# Reading an Antibody Interface on a HigB Family Toxin, Change by Change

The target is a bacterial type II toxin-antitoxin system HigB family toxin: MRVIAKKILRDFWESHADCEQQLKAWFQEANKAEWKNPNEIKQEYPSASILNGNRIVFNIKGNNYRLIVKINYDYQMIWIRFIGTHSEYDKINATEI

The starting antibody, heavy then light variable domain, each numbered sequentially from its own first residue: VH: QVQLVQSGAEVKKPGSSVKVSCKASGGNFSRLLLSWVRQAPGQGLEWMGWIIPYDDTTNYAQKFQGRVIITADESSNTAYMELNSLKSEDTAVYYCAKDAAKDYLTADGYDFGGFDIWGQGTMVTVSS VL: DIVLTQTPLSLPVSLGDQASISCRSSQSLLTSEGITLLHWYLQKPGQSPKLLIYKVSNRASGVPDRFSGSGSGTDFTLKISRVEAEDLGVYFCSQLGKGFRTTFGAGTKLELK

The predicted pose of the binder on its target:
């Protein structure tokens, strides 16, 4: 699927080096994937949360980081909406970001 | 309002390359979706690919995969389309165009409103 | 690859006539949200294309209400209720598919008899 945009992840891991490898691995997997529905994602990422509005929350480096994406399955597109620490995630509305 | 101004006409030989520029003014350049579309003389429109300048995310039409390179320079608000290994069949007017949505980093795919702003076109002639 | 087939390829008219142009898709353009990214453009001689209709039936800014779009699934229509001289040119339909790959119909030339 097309991921918009890798730069958001890169800017984050340049200041949070401990998540770099897991974010790169996630990007490579998402870029190659042809996910048709949220259940296919949940099978690959069992700890992921499925939210309303075609949003998925991924756990990165255990519970330390949250990655929120919005997915358009019709067009095979992924938008990065949020990447941050667990505490930063607690301050936002994941369904509105 | 966004305006798109393209580089001037070019005459090229078969086997060479061409690089057409598209300078945007107005709007937020890094967050636009910019497409390249060509039209051979007396023919229809042919989509070549798009770019989001924010991090150079691209997608190309299958026909041009491997021959076309679309790039962007945020410092000059300019996108480029380079077409390699030119043939006489590549003789066309080349357009850049933007989609009506204003911010593709926060879009969801249903925000697309068609190409609402077009450059003036660049004639590329490929002849021996 | 989604193919758009326009008919007719040439449409001779008199000023004041009603005109109708068809665009047929090789696959359904209906999405899970019920939104269809099918658009119409007019290209006048020597000019860049201009957006007329977006998402099947919505007129772009400044487009007169004599232009209307309709259809769903695979069959779409552009209508002009009373053709004026400024309406002459080539009409293209377009669609967005997976990865926002765009395809165009071959065009319909609206011209005077």
């Amino acid at each position: 699927m097309r991921v918009i945009a890798k730069k958001i992840l890169r800017d984050f891991w340049e200041s949070h080096a401990d998540c770099e490898q897991q974010l790169k691995a996630w990007f490579q997997e998402a870029n190659k994937a042809e996910w048709k529905n949220p259940n296919e994602i949940k099978q690959e990422y069992p700890s992921a949360s499925i939210l309303n509005g075609n949003r998925i929350v991924f756990n990165i480096k255990g519970n330390n980081y949250r990655l929120i994406v919005k997915i358009n399955y019709d067009y095979q597109m992924i938008w990065i909406r949020f990447i941050g620490t667990h505490s930063e995630y607690d301050k936002i509305n994941a369904t509105e970001i | 309002q966004v305006q798109l101004v393209q580089s001037g006409a070019e005459v090229k030989k078969p086997g060479s390359s061409v690089k057409v520029s598209c300078k945007a003014s107005g709007g937020n350049f890094s967050r636009l979706l910019l497409s390249w579309v060509r039209q051979a003389p007396g023919q229809g429109l042919e989509w070549m690919g798009w770019i989001i300048p924010y991090d150079d995310t691209t997608n190309y039409a299958q026909k041009f995969q491997g021959r076309v390179i679309i790039t962007a320079d945020e410092s000059s608000n300019t996108a480029y389309m380079e077409l390699n290994s030119l043939k006489s069949e590549d003789t066309a007017v080349y357009y850049c165009a933007k989609d009506a949505a204003k911010d593709y980093l926060t879009a969801d795919g249903y925000d697309f409103g068609g190409f609402d702003i077009w450059g003036q076109g660049t004639m590329v002639t490929v002849s021996s | 690859d989604i193919v758009l087939t326009q008919t007719p390829l040439s449409l001779p008219v008199s000023l004041g006539d009603q005109a109708s142009i068809s665009c047929r898709s090789s696959q359904s353009l209906l999405t899970s949200e019920g939104i269809t990214l099918l658009h119409w453009y007019l290209q006048k001689p020597g000019q860049s294309p201009k957006l007329l209709i977006y998402k099947v039936s919505n007129r772009a800014s400044g487009v007169p209400d004599r232009f209307s779009g309709s259809g769903s699934g695979t069959d779409f229509t552009l209508k002009i209720s009373r053709v004026e001289a400024e309406d002459l040119g080539v009409y293209f339909c377009s669609q967005l598919g997976k990865g926002f790959r765009t395809t165009f119909g071959a065009g319909t030339k609206l011209e005077l008899k």

Every structure and every verdict on binding below is inferred by computation; nothing here was measured.

## 1. Heavy T58→Q

The first design makes one change to the starting antibody, heavy T58→Q. Predicted binding of the toxin after this change remains comparable, so the starting antibody stays the reference. Heavy T58 sits in CDR-H2, where its backbone hydrogen-bonds to the toxin's R2. In the new model that bond is gone, and Q58 only grazes R2. Glutamine is longer than threonine but also polar and uncharged, so the swap probably changes little in the chemistry offered to R2.

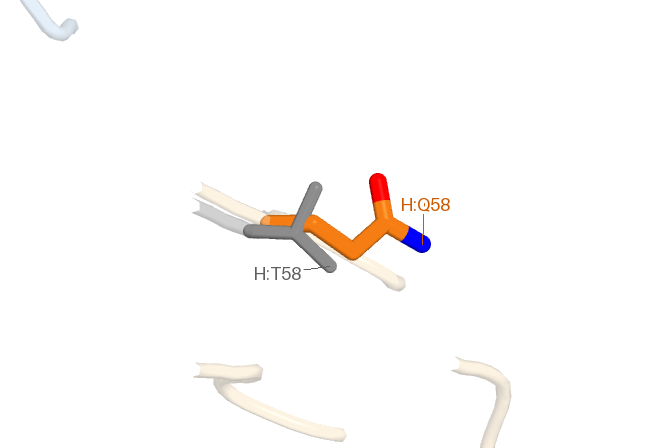
Close-up of heavy T58→Q, with the old side chain in gray and the new one in orange; target residues are shown in blue in these views, but none is close enough to be drawn here. Only one of the repeated predictions is pictured each time, with dashes for its possible hydrogen bonds; the description keeps to bonds found in a majority of the models.

## 2. Heavy L105→P

This design tests heavy L105→P. Its predicted grip on the toxin is looser than before, and the reference is unchanged. Heavy L105 lies in CDR-H3 and makes only light contact with the toxin's I4, A5 and W79. P105 gains a backbone hydrogen bond to R81, while heavy F112 now rests against W79 and light E33 hydrogen-bonds to N54. Against that, three heavy-chain bonds disappear: D55 to the backbone of K7, and the backbone bonds from Y104 to W79 and from D108 to N72. Proline's rigid ring limits how a loop can bend, which may be why contacts some distance from position 105 are lost.

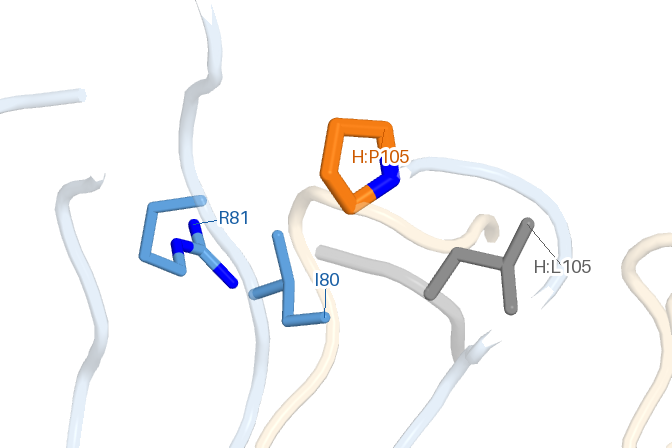
Close-up of heavy L105→P, with the old binder laid onto the new pose and the toxin's I80 and R81 drawn.

## 3. Heavy L105→F / Y110→L

Two changes come together here, heavy L105→F and heavy Y110→L. They leave the antibody's predicted hold on the toxin looser than the reference's, so neither is kept. F105 does find new partners, lying against the toxin's I4, A5 and I8 and adding a backbone bond to R81. Heavy Y110, also in CDR-H3, had contacted N72 and Y75 and hydrogen-bonded to D74; L110 holds on to none of this. Heavy W50 also leaves M77, and the backbone bonds from Y104 to W79 and D108 to N72 are lost, though heavy F112 gains W79 and light E33 gains N54. Leucine cannot replace tyrosine's hydrogen bond, but the pair does not show which change matters more.

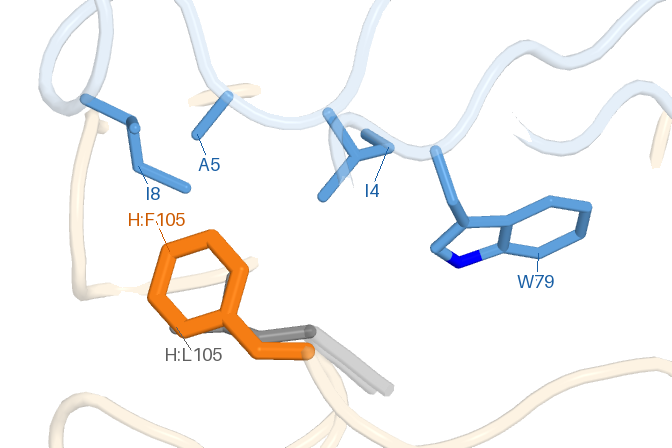
Close-up of heavy L105→F, with the toxin's I4, A5, I8 and W79 drawn.

## 4. Heavy Y104→F / L105→P

This design joins heavy Y104→F to heavy L105→P. With both in place, it plausibly binds the toxin worse, as far as the model can tell, and the reference stands. Heavy Y104 is a CDR-H3 residue whose backbone bonds to the toxin's W79. F104 gives up that bond but sets its ring against I4 and W79, while P105 stays in light contact with I4 and W79. Heavy D108 moves against W79, light E33 bonds to N54, and the backbone of light L96 bonds to Y75. Lost are the bond from heavy D55 to the backbone of K7 and the backbone bonds from A107 to R81 and D108 to N72. Proline at 105 also scored worse alone, so it may be the burden here; what F104 does by itself is still open.

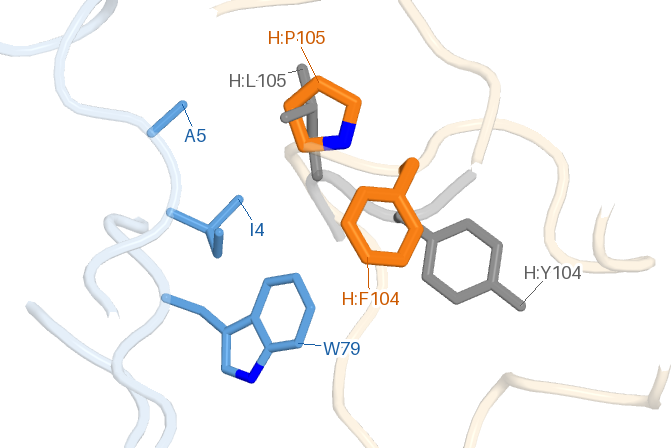
Close-up of heavy Y104→F and L105→P, with the toxin's I4, A5 and W79 drawn.

## 5. Heavy N59→D / Y110→P

Here heavy N59→D is paired with heavy Y110→P. Predicted binding of the toxin remains comparable, and the reference does not move. Heavy N59, in CDR-H2, hydrogen-bonds to the toxin's R2 and lies against it; D59 forms a salt bridge with the same arginine. P110 loses tyrosine's contacts with N72, D74 and Y75. Heavy W50 also leaves M77 and the backbone bond from D108 to N72 goes, while F112 gains W79. An acid facing an arginine is a natural match, and it may help offset what is lost at 110, though the pair cannot prove it.

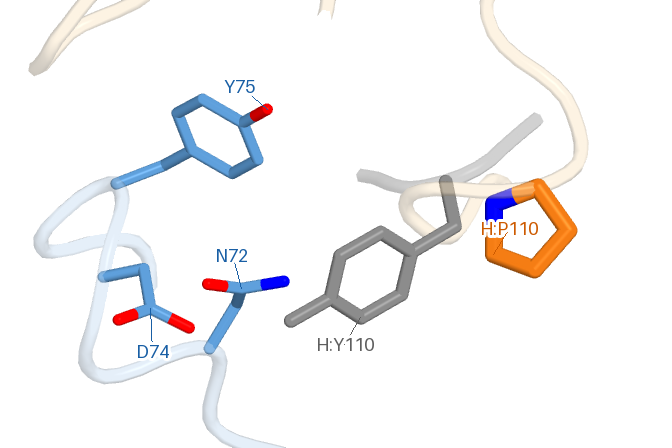
Close-up of heavy Y110→P, with the toxin's N72, D74 and Y75 drawn.

## 6. Heavy N59→Y / T106→Y

This design carries heavy N59→Y and heavy T106→Y. Its predicted grip on the toxin is no tighter or looser than before, so the reference is kept. Y59 still lies against the toxin's R2 but lacks asparagine's hydrogen bond. Heavy T106, in CDR-H3, bonds to R81 through its backbone; Y106 keeps that bond and adds side-chain contact with R81. One contact is lost and another gained, which fits an even result, although the two effects cannot be separated.

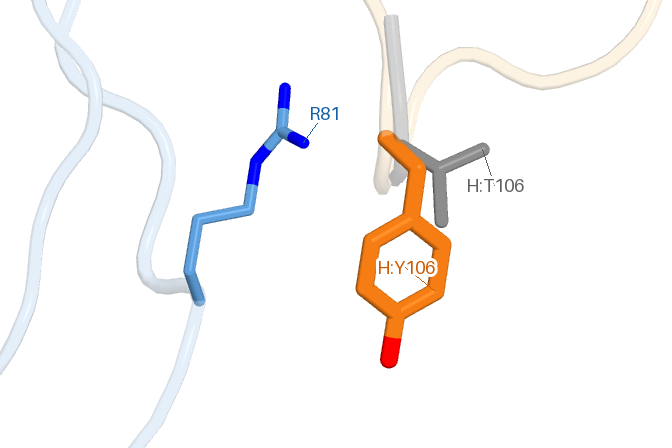
Close-up of heavy T106→Y, with the toxin's R81 drawn.

## 7. Heavy Y104→F

Heavy Y104→F now appears alone. It leaves the antibody's predicted hold on the toxin tighter than the reference's, so this design becomes the new reference. Y104 had offered only its backbone bond to the toxin's W79. F104 keeps that bond and also lays its ring against I4, M77 and W79. Two contacts are lost: heavy W50 with M77, and heavy D55 with the backbone of K7. Phenylalanine is tyrosine without the hydroxyl, so it probably sits more comfortably among these largely hydrophobic neighbors.

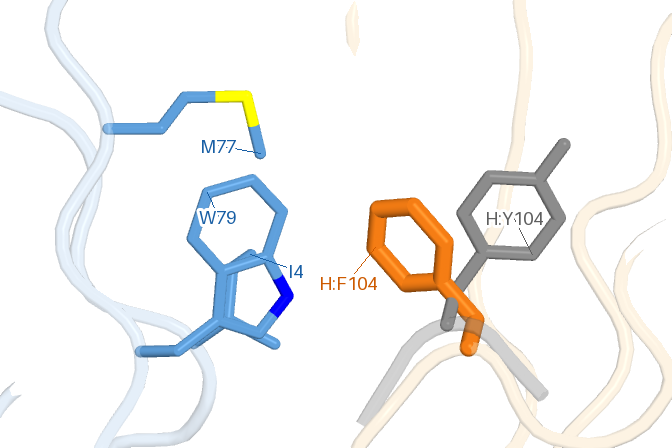
Close-up of heavy Y104→F, with the toxin's I4, M77 and W79 drawn.

## 8. Heavy T106→Y / Light G97→H

On the F104 background, heavy T106→Y is combined with light G97→H. With both in place, the design plausibly binds the toxin about as well as before, again by prediction, and the reference remains. T106 is only lightly in touch with the toxin's R81 in this reference; Y106 makes a backbone bond to it. Light G97, in CDR-L3, skims Y75, and H97 does no more. Elsewhere, heavy N59 loses its hydrogen bond to R2 and heavy D108 its salt bridge with K70. The gain at R81 may be balanced by these losses.

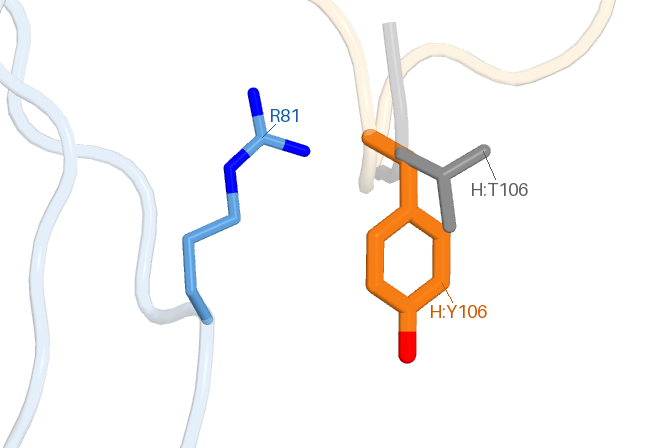
Close-up of heavy T106→Y, with the toxin's R81 drawn.

## 9. Heavy Y54→N / F104→K

This design changes heavy Y54→N and heavy F104→K. Predicted binding of the toxin deteriorates sharply, and the reference stays. In the reference, heavy Y54 of CDR-H2 covers the toxin's A5, K7 and I8, while F104 sits among I4, M77 and W79. The model cannot place the new antibody on the toxin with any confidence, so its individual contacts should not be read. A charged lysine is a poor match for the hydrophobic surroundings of F104, which is a likely part of the problem, but the share due to N54 is unknown.

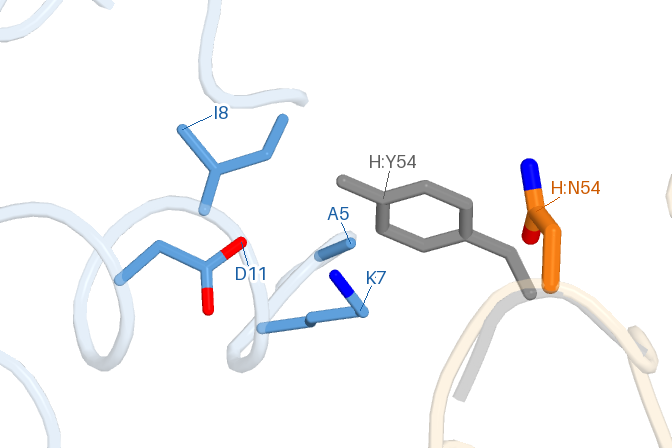
Close-up of heavy Y54→N, with the toxin's A5, K7, I8 and D11 drawn.

## 10. Heavy Y54→S / Light T31→Y

Here heavy Y54→S comes with light T31→Y. The design's predicted grip on the toxin is looser than before, and neither change is carried forward. S54 reaches only the edge of the toxin's K7, leaving A5 and I8 uncovered, and neighboring heavy D55 also loses its contact with K7. Light T31, in CDR-L1, touches D74 and Y75, and Y31 touches the same two. Serine is far smaller than tyrosine, so lost coverage at 54 is the likelier cause, though the pair leaves some doubt.

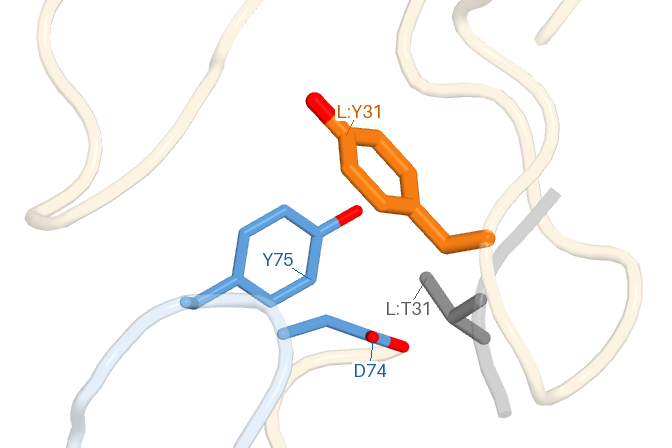
Close-up of light T31→Y, with the toxin's D74 and Y75 drawn.

## 11. Heavy Y54→Q / T58→W

This design pairs heavy Y54→Q with heavy T58→W. Together they leave the antibody's predicted hold on the toxin looser than the reference's, and the reference stands. Q54, like S54 before it, just reaches K7 and no longer covers A5 or I8. W58 keeps the backbone bond to R2, but heavy D55 loses K7 and heavy N59 no longer lies against R2. Glutamine has length but no aromatic ring, which may be what this spot misses; tryptophan's bulk at 58 could also contribute.

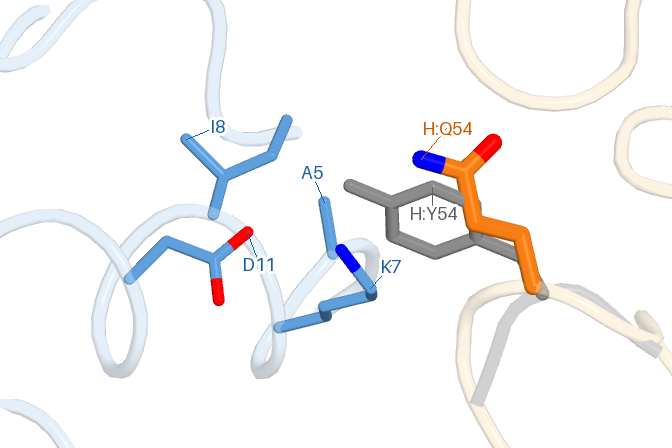
Close-up of heavy Y54→Q, with the toxin's A5, K7, I8 and D11 drawn.

## 12. Heavy I52→L / L105→I

Two hydrophobic residues change shape in this design, heavy I52→L and heavy L105→I. With both in place, it plausibly binds the toxin better, according to the model, and it becomes the new reference. L52, in CDR-H2, rests on the toxin's I4 just as I52 did. I105 remains in loose contact with I4, W79 and R81, trading A5 for I8. Heavy D55 loses its contact with K7. These contacts do not explain the gain, and the pair does not say which change brings it.

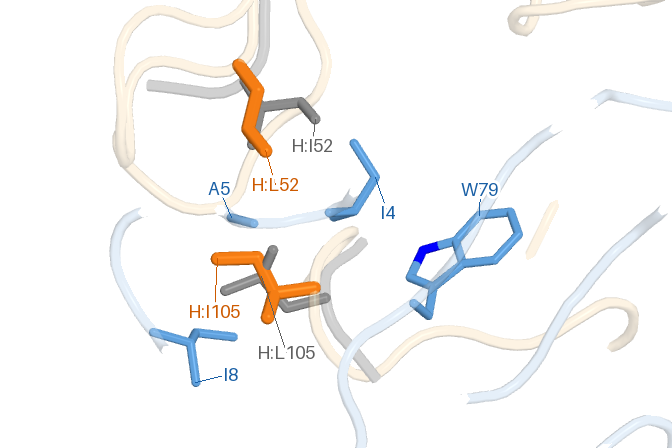
Close-up of heavy L105→I and I52→L, with the toxin's I4, A5, I8 and W79 drawn.

## 13. Heavy T106→I / Light L37→A

This design adds heavy T106→I and light L37→A. Predicted binding of the toxin improves, and both changes enter the reference. I106 keeps the backbone bond to the toxin's R81. Light L37, in CDR-L1, had rested on Y75, which the smaller A37 only skims. Meanwhile heavy F112 and light L96 both settle against Y75. Trimming leucine to alanine may make room for them around that tyrosine, but the contribution of I106 cannot be separated.

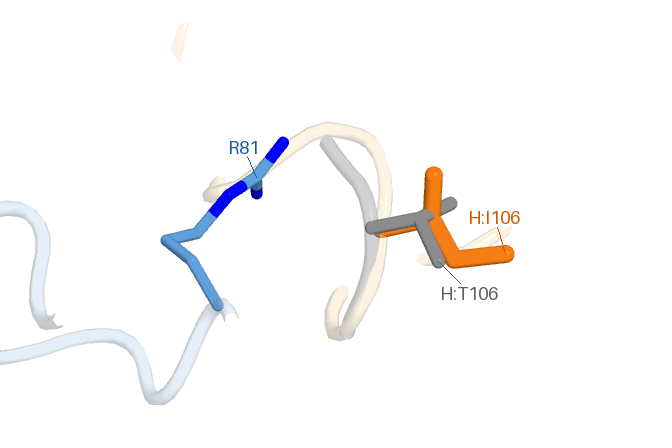
Close-up of heavy T106→I, with the toxin's R81 drawn.

## 14. Heavy F104→Y

This design makes heavy F104→Y, returning the position to its starting residue in an otherwise altered antibody. Its predicted grip on the toxin is looser than before, so F104 stays in the reference. Y104 keeps the backbone bond to the toxin's W79 but loses the side-chain contacts with I4, M77 and W79. The added hydroxyl is probably unwelcome in such hydrophobic company, the mirror image of the earlier Y104→F result.

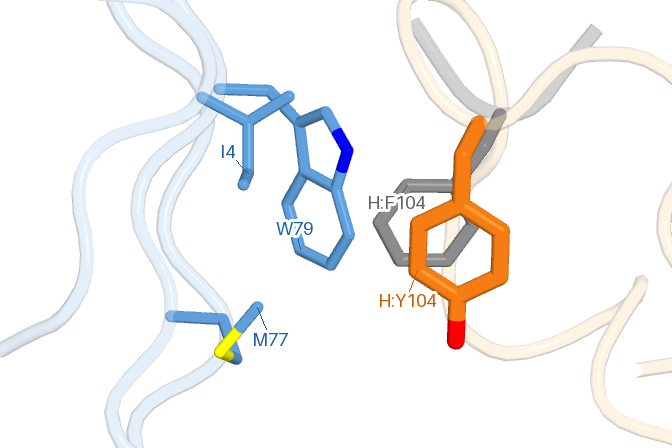
Close-up of heavy F104→Y, with the toxin's I4, M77 and W79 drawn.

## 15. Light L96→M

The last design tests light L96→M. It leaves the antibody's predicted hold on the toxin looser than the reference's, and L96 is retained. In CDR-L3, L96 rests on the toxin's Y75, whereas M96 makes only passing contact. Light F100 leaves W79, and the backbone pairing of light G99 shifts from Y75 to D74, while heavy W50 regains M77. Methionine is also hydrophobic but more flexible, so it may hold less firmly against Y75.

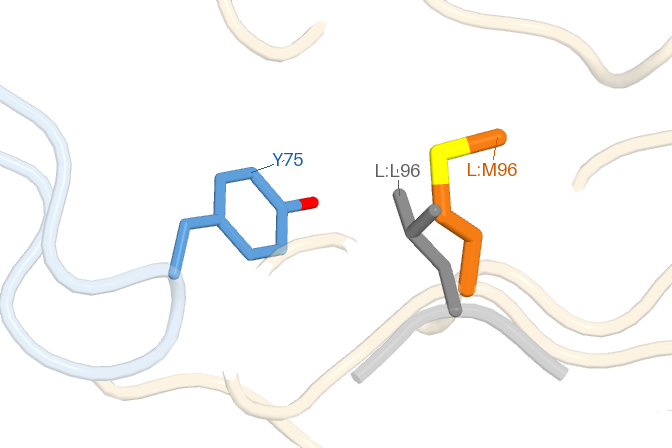
Close-up of light L96→M, with the toxin's Y75 drawn.

## The final design

The best design is the one reached with heavy T106→I / light L37→A. It carries heavy I52→L, Y104→F, L105→I and T106→I, plus light L37→A, and is predicted to bind far better than the starting antibody.

Final antibody, heavy then light: VH: QVQLVQSGAEVKKPGSSVKVSCKASGGNFSRLLLSWVRQAPGQGLEWMGWILPYDDTTNYAQKFQGRVIITADESSNTAYMELNSLKSEDTAVYYCAKDAAKDFIIADGYDFGGFDIWGQGTMVTVSS VL: DIVLTQTPLSLPVSLGDQASISCRSSQSLLTSEGITALHWYLQKPGQSPKLLIYKVSNRASGVPDRFSGSGSGTDFTLKISRVEAEDLGVYFCSQLGKGFRTTFGAGTKLELK

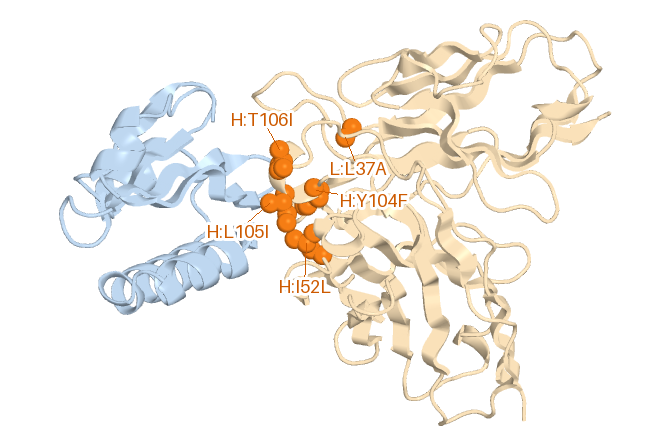
The whole final complex, with the target pale blue, the binder pale orange, and the side chains that differ from the start shown as orange spheres.

## What this target wants from a binder

The predictions favor a hydrophobic aromatic at heavy 104, set among the toxin's I4, M77 and W79. Phenylalanine beats tyrosine there in both direct comparisons, and a charged residue looks best avoided. Heavy 54 appears to want tyrosine over A5, K7 and I8: asparagine, serine and glutamine all came in weaker designs, though always with a second change.

At heavy 105, proline is the residue to avoid. Isoleucine sits in the best design, but its benefit is not separated from that of leucine at 52. Near the toxin's R2, heavy 59 can be asparagine, and aspartate or tyrosine held even in pairs; heavy 58 tolerates glutamine. Heavy 106 meets R81 mainly through its backbone, so its side chain seems freer, with isoleucine present in the best design.

Around the toxin's Y75, the light chain is predicted to do best with leucine at 96, while alanine at 37 is accepted and may help neighbors settle. Heavy D108, facing K70, and light S32, bonding to D74, suit their partners in charge and polarity, but neither was varied, so their importance remains an expectation.